# Mutating an antibody Fv against 4a-hydroxytetrahydrobiopterin dehydratase

The target was 4a-hydroxytetrahydrobiopterin dehydratase from Anaerolineaceae.

Target sequence: MSQWERVENVPFNDPKEGYLKTLTILPGLGMEIWKTREIANLILARKNMGDHSIQCNIMFNFNNTVSISMDSEVDDERTLDELASKILAAISG

Starting Fv, numbered sequentially along each chain: VH: EVQLVQSGAEVKKPGESLKISCKASGYTFTIDIIGWVRQMPGKGLEWMGIITRGISDTRYSPSFQGQVTISADKSISTAYLQWSSLKASDTAMYYCARFDGGIIPFAYWGQGTLVTVSS VL: DIQMTQSPSSLSASVGDRVTITCQASQDIDHFLNWYQQKPGKAPKLLIYDAENLQTGVPSRFSGSGSGTDFTLTISSLQPEDIATYYCQQDGSREGLTFGQGTKVEIK

Predicted starting complex, target first:
Amino acid sequence: MSQWERVENVPFNDPKEGYLKTLTILPGLGMEIWKTREIANLILARKNMGDHSIQCNIMFNFNNTVSISMDSEVDDERTLDELASKILAAISG
Amino acid sequence: EVQLVQSGAEVKKPGESLKISCKASGYTFTIDIIGWVRQMPGKGLEWMGIITRGISDTRYSPSFQGQVTISADKSISTAYLQWSSLKASDTAMYYCARFDGGIIPFAYWGQGTLVTVSS
Amino acid sequence: DIQMTQSPSSLSASVGDRVTITCQASQDIDHFLNWYQQKPGKAPKLLIYDAENLQTGVPSRFSGSGSGTDFTLTISSLQPEDIATYYCQQDGSREGLTFGQGTKVEIK
């Protein structure tokens, strides 16, 4: 089981903006949004890998950062880092 | 095992300051959210606010915005609830509660801190 | 703001009875509804999350159902240790984590 976490700066002064943008982006990255916690600007998503999934939690903070955590039973940390980088690039682009 | 241990009961007078604590143990991801809940004597539960401890990011219920300060000290895994000037109407039981990995709000609860404010 | 209304505000039932508590949200909250049990003098304890999912360690006589605005907590066979106040709570709103007013359950 691999776990991966990162906190990164984002160009959103209001975390609601990053939250709403990410809701529209994640499906295009092959990710299913299965729960949100709007009070915390938190998105719970999963990436279907065929025979398993990667759980991904994305939270937009009031200090202009995003917290991303990922959990997988089978994927190594490099695979998780690559997915996180794609998400971050899409959020910022 | 996730465990939340709160500071002990307090007896205070109106106008005094107070800071109560909630120490959390057990593993969570970086998304580590603690909330505070008030229960006035004989009344129901009211959420007060939440904090993400690792980055001290806070959000308050509208009813409590400006009335209390929620803070954290990541180095000792502790969240705080603080009043600058207590009122008799602040007499209540105060609970801290922790999200389960961001999935379930208030999945784990502290034992409560009774705050009594009286002349 | 989302308002949460529980019914009844209190009830008395015999050991072995089926107990039903309802919770109504003022607007659609999909399945984002949790149930808590608070025994006298104790902290609340999570029973059900996301309307129907039983929390680990909670007895199977507890179940939840519903979606949208109308939700139900059921105790299939009431036990003496189930004397408590039960709260619903919504988490489907940006505005907060609103609790219902509670339902007090007593044994006859």

All structures and binding outcomes here came from computational prediction, not measurement.

## Heavy I55V with light R94S

The I55V/R94S mutant showed unchanged predicted binding relative to the starting design, the first reference. Heavy Val55 touched target Val7 instead of Asn61. Light Ser94 still packed against target Glu38, but gave up arginine's hydrogen bond to Asn41 and its like-charge approach to Lys16. Those effects may have cancelled.

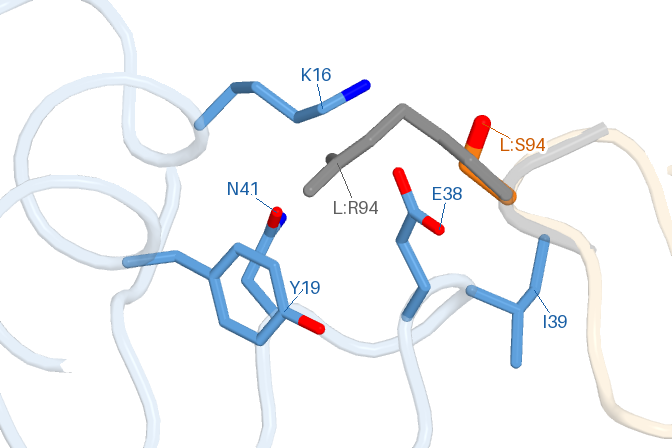
Light R94S near target Lys16, Glu38 and Asn41, with the old side chain gray, the new one orange and target residues blue. The close-ups each come from a single predicted structure, whose polar contacts are dashed; some don't hold up in repeat predictions, and the text doesn't count them.

## Light F32Y/R94S

F32Y/R94S on the target was a probable wash in the prediction. Light Tyr32 lay against target Lys35 as phenylalanine had, with no new hydrogen bond from its hydroxyl. Light Ser94 again retained only target Glu38.

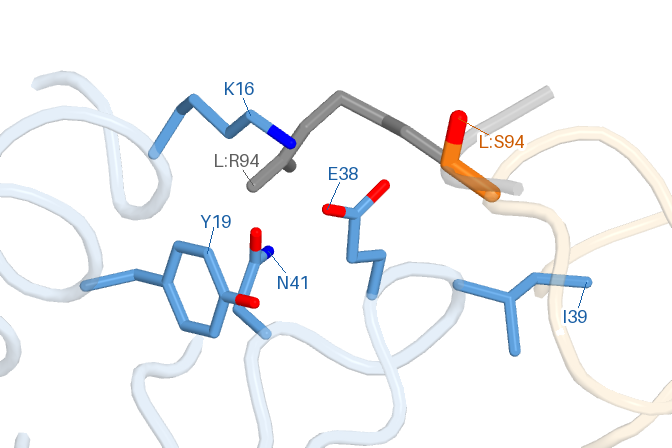
Light R94S beside target Lys16, Glu38 and Asn41.

## Heavy D57S with light D91R

Predicted affinity for D57S/D91R was severely compromised, and no reliable complex emerged. Heavy Asp57 had hydrogen-bonded to the backbone of target Phe62, and light Asp91 had formed a salt bridge with target Arg37. Facing one arginine with another was a plausible cause, though neither mutation was tested alone.

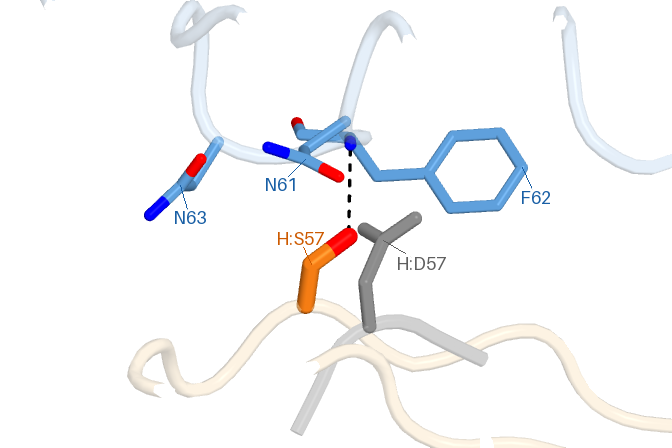
Heavy D57S beside target Asn61, Phe62 and Asn63.

## Heavy F29S with light R94S

This mutant showed about the same computed binding. Heavy Phe29 had rested against target Gln3 and Asp71, whereas serine only grazed Gln3, suggesting the ring was dispensable. Light Ser94 behaved as before.

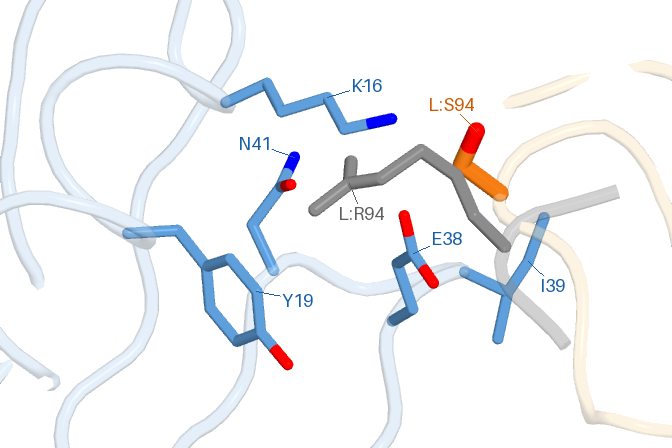
Light R94S with target Lys16, Glu38 and Asn41.

## Heavy G102H with light G96D

G102H/G96D was predicted to make little difference. Heavy His102, in CDR-H3, reached target Leu42 and Asn57, but packing on target Glu5 and Arg37 was lost elsewhere, perhaps offsetting the gain. Light Asp96, like glycine, only brushed target Ile39.

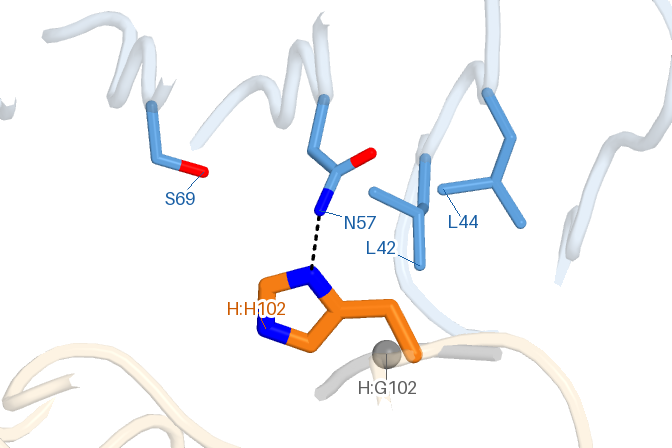
Heavy G102H near target Leu42 and Asn57.

## Heavy F29L/I33P with light S93T/L97D

Modelled affinity for this mutant fell sharply, with no dependable pose. Proline at heavy 33 removed a backbone NH and may have distorted CDR-H1, while aspartate at light 97 put a charge near hydrophobic target Ile39. Neither explanation could be separated from the other mutations.

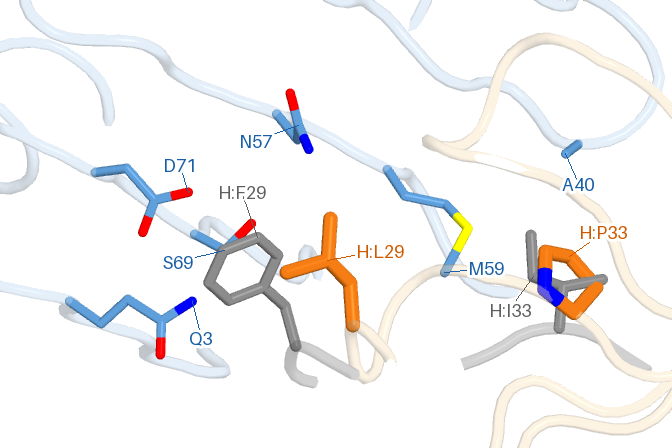
Heavy F29L/I33P near target Gln3, Ala40, Met59 and Asp71.

## Heavy T30I/G101L

The T30I/G101L mutant showed better predicted binding and became the reference. Heavy Ile30 lost threonine's side-chain hydrogen bond to target Glu5 but kept the backbone one, and extended its packing to Arg6, Val7 and Ser67. Heavy Leu101 lost glycine's backbone bond to target Asn57 and hardly reached Leu44. Broader coverage of the target's strands by isoleucine seemed the likelier benefit, though it was not isolated.

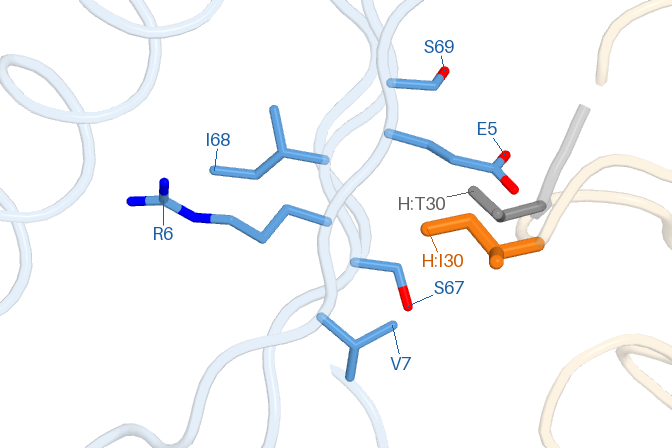
Heavy T30I against target Glu5, Arg6, Val7 and Ser67.

## Heavy F29S/I104L

F29S/I104L was a probable improvement in the model and was carried forward. Heavy Ser29 traded packing on target Gln3 for a hydrogen bond to Glu5, whose carboxylate suits a hydroxyl donor. Heavy Leu104 skimmed target Lys35 and Arg37, where isoleucine had made no consistent contact. Light Arg94 also gained a salt bridge to target Glu38. Since F29S had appeared in a neutral mutant, any benefit from it probably depended on context.

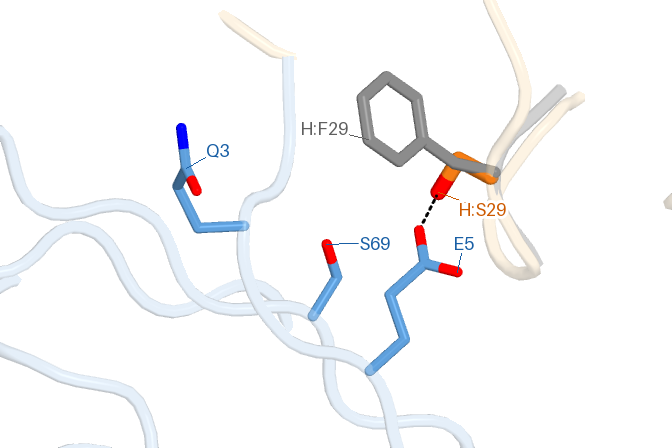
Heavy F29S near target Gln3, Glu5 and Ser69.

## Heavy S29T/L104E with light S93T/G96S

Predicted affinity for this mutant was essentially unaltered. Heavy Thr29 preserved the hydrogen bond to target Glu5, and heavy Glu104 approached target Arg37 without forming a salt bridge. Both light mutations stayed at the fringe of target Ile39.

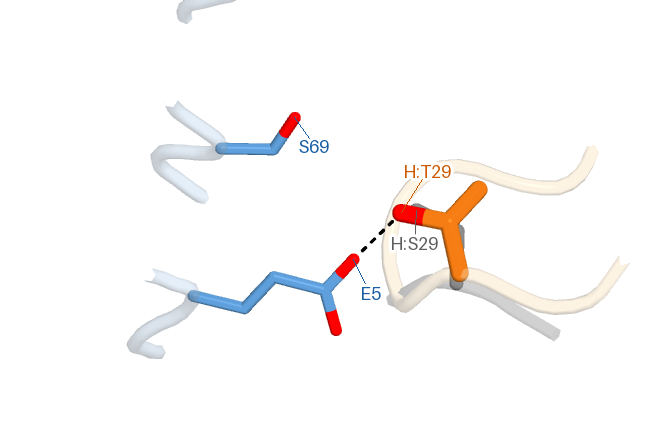
Heavy S29T beside target Glu5 and Ser69.

## Heavy I31L/T52I

The I31L/T52I mutant showed poorer computed binding. Heavy Leu31 retained target Asn57, Met59, Ser67 and Ser69, and heavy Ile52 retained Met59. Light Asp91 stopped packing against target Arg37, but neutral mutants had lost that too, so the contacts left the drop unexplained.

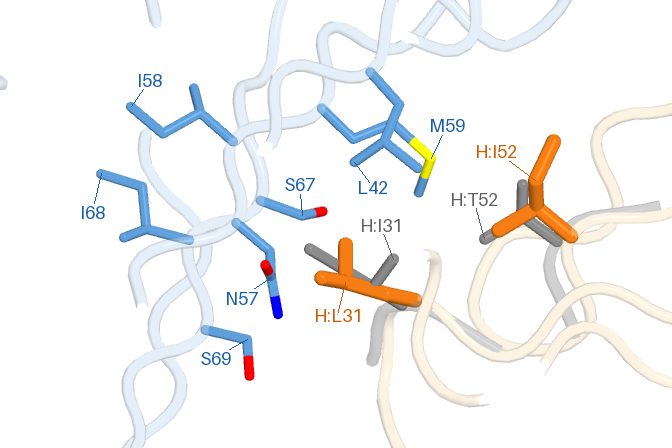
Heavy I31L/T52I near target Asn57, Met59, Ser67 and Ser69.

## Heavy S29Y/R59Y/I103Q/L104D

This combination was another probable wash in the prediction. Heavy Tyr29 exchanged the bond to target Glu5 for packing on Asp71. Heavy Tyr59 lost arginine's bond to the target Ile39 backbone but covered Ile39, Ala40 and Phe62, a nonpolar patch suited to a ring. Heavy Gln103 bonded to target Gln55 instead of Lys35 and Arg37, while heavy Asp104 made no lasting contact. Gains and losses apparently balanced.

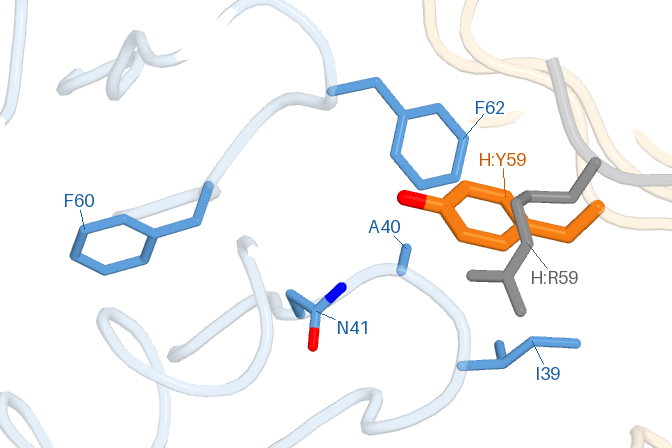
Heavy R59Y against target Ile39, Ala40 and Phe62.

## Heavy P105V with light F32Y/R94S/L97W

Predicted affinity for this mutant improved, making it the reference. Light Trp97 packed against target Ile39, which leucine had scarcely reached, and light Tyr32 engaged target Lys35. Light Ser94 shed arginine's polar bonds and its proximity to target Lys16.

Heavy Val105 made less contact with target Arg37 than proline had, but heavy Phe99 now met Arg37 and Leu42, and heavy Leu101 gained a backbone bond to target Asn57. F32Y/R94S had been neutral earlier, so the larger indole or a resettled CDR-H3 seemed the likelier contributors.

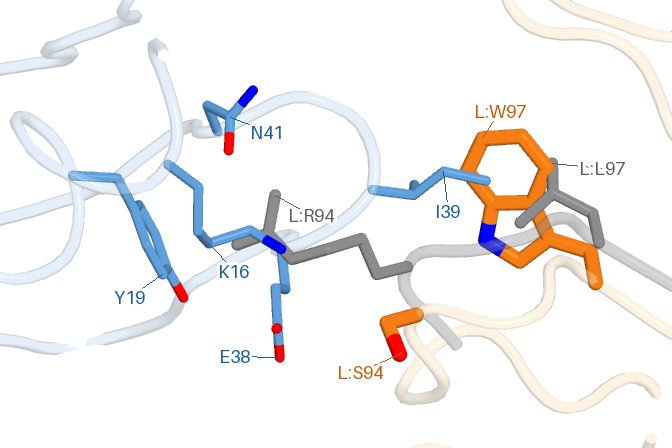
Light R94S/L97W near target Lys16, Glu38 and Ile39.

## Heavy Y27Q/L101R with light D91E/S94R

This mutant showed weaker modelled binding, even though heavy Arg101 gained a salt bridge to target Asp71. Heavy Gln27 lost tyrosine's hydrogen bond to target Gln3. Light Glu91 kept the salt bridge to target Arg37 but lost the backbone bond, and light Arg94 again approached target Lys16. Any of these could have outweighed the new ion pair.

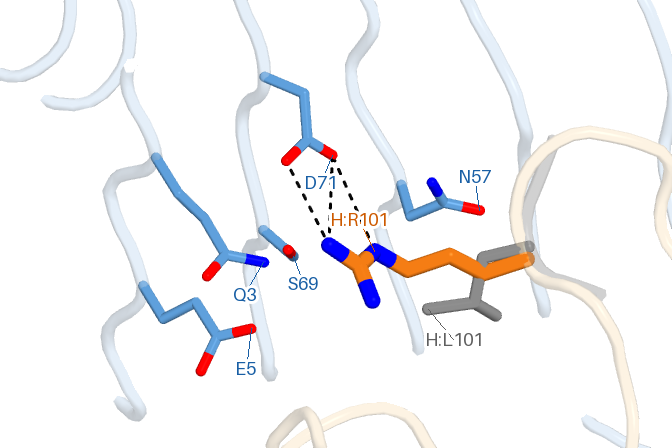
Heavy L101R near target Asn57 and Asp71.

## Heavy I103G with light D50I

I103G/D50I was predicted to be a large impairment. Light Ile50 could not replace aspartate's salt bridge to target Lys35. Heavy Gly103 switched its backbone bond from target Lys35 to Arg37, and neighboring heavy Leu104 lost packing on Lys35 and Thr36. Glutamine had been tolerated at heavy 103, so the missing charge, a more flexible loop, or both may have been responsible.

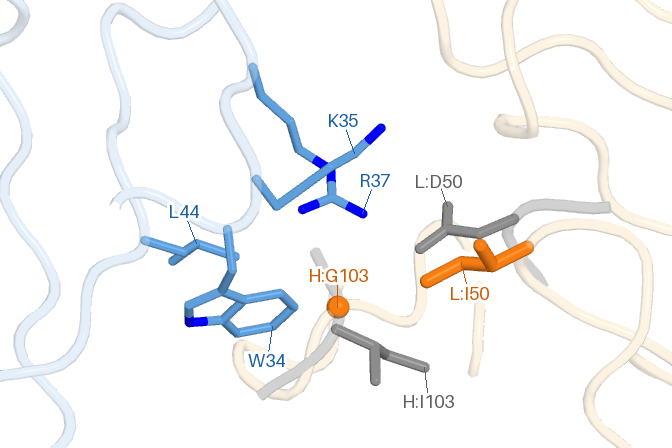
Heavy I103G and light D50I near target Trp34, Lys35, Arg37 and Leu44.

## Heavy T28S/I31A

Computed affinity for T28S/I31A was about the same. Heavy Ala31 surrendered most of isoleucine's packing on target Asn57, Met59, Ser67 and Ser69. New hydrogen bonds may have compensated: the heavy Ser28 backbone to target Gln3, heavy Tyr27 to target Asp71, and heavy Ser29 to target Ser69.

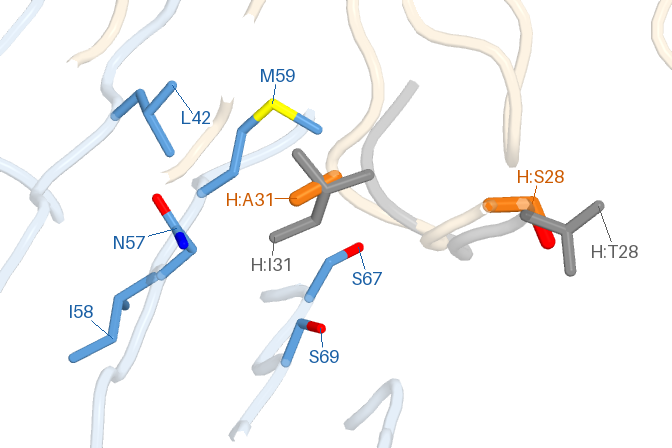
Heavy T28S/I31A near target Asn57, Met59 and Ser69.

## Heavy T52L with light Y32H

The T52L/Y32H mutant showed unchanged predicted binding, and the reference stayed. Heavy Leu52 contacted target Ala40 instead of Met59, while light His32 left target Lys35 and only grazed Arg37. Neither original contact appeared essential.

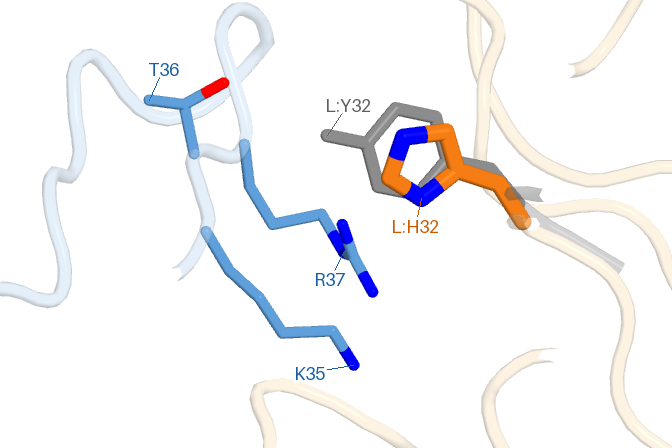
Light Y32H beside target Lys35, Thr36 and Arg37.

## The final design and what the target wants

The best design carried heavy F29S/T30I/G101L/I104L/P105V and light F32Y/R94S/L97W. It had a confidently modelled interface and was predicted to bind far better than the start.

Final sequence: VH: EVQLVQSGAEVKKPGESLKISCKASGYTSIIDIIGWVRQMPGKGLEWMGIITRGISDTRYSPSFQGQVTISADKSISTAYLQWSSLKASDTAMYYCARFDLGILVFAYWGQGTLVTVSS VL: DIQMTQSPSSLSASVGDRVTITCQASQDIDHYLNWYQQKPGKAPKLLIYDAENLQTGVPSRFSGSGSGTDFTLTISSLQPEDIATYYCQQDGSSEGWTFGQGTKVEIK

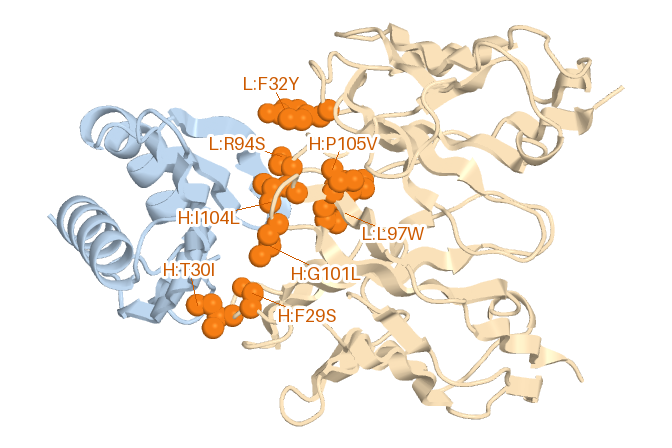
The final complex, with the target pale blue, the binder pale orange and side chains differing from the start as orange spheres.

The predictions favored aspartates at light 50 and 91, paired with target Lys35 and Arg37. CDR-H3 supported that region, with heavy Phe99 and Leu104 packing against target Arg37 and Leu42, and heavy 101, 103 and 104 making backbone hydrogen bonds.

They also favored designs with nonpolar coverage at two sites: light Trp97 on target Ile39, and heavy Ile30 along the Glu5 strand and Ser67. Around these, heavy Tyr27, Ser29 and Asp57 hydrogen-bonded to target Gln3, Glu5 and the Phe62 backbone. Heavy 29 and 104 accepted varied side chains, and serine sufficed at light 94.

The combinations to avoid were those that removed either light-chain acid, or paired proline at heavy 33 with a charge beside target Ile39. Even conservative heavy I31L/T52I was disfavored. Every mutant carried several mutations, so these preferences for individual positions remained inferences.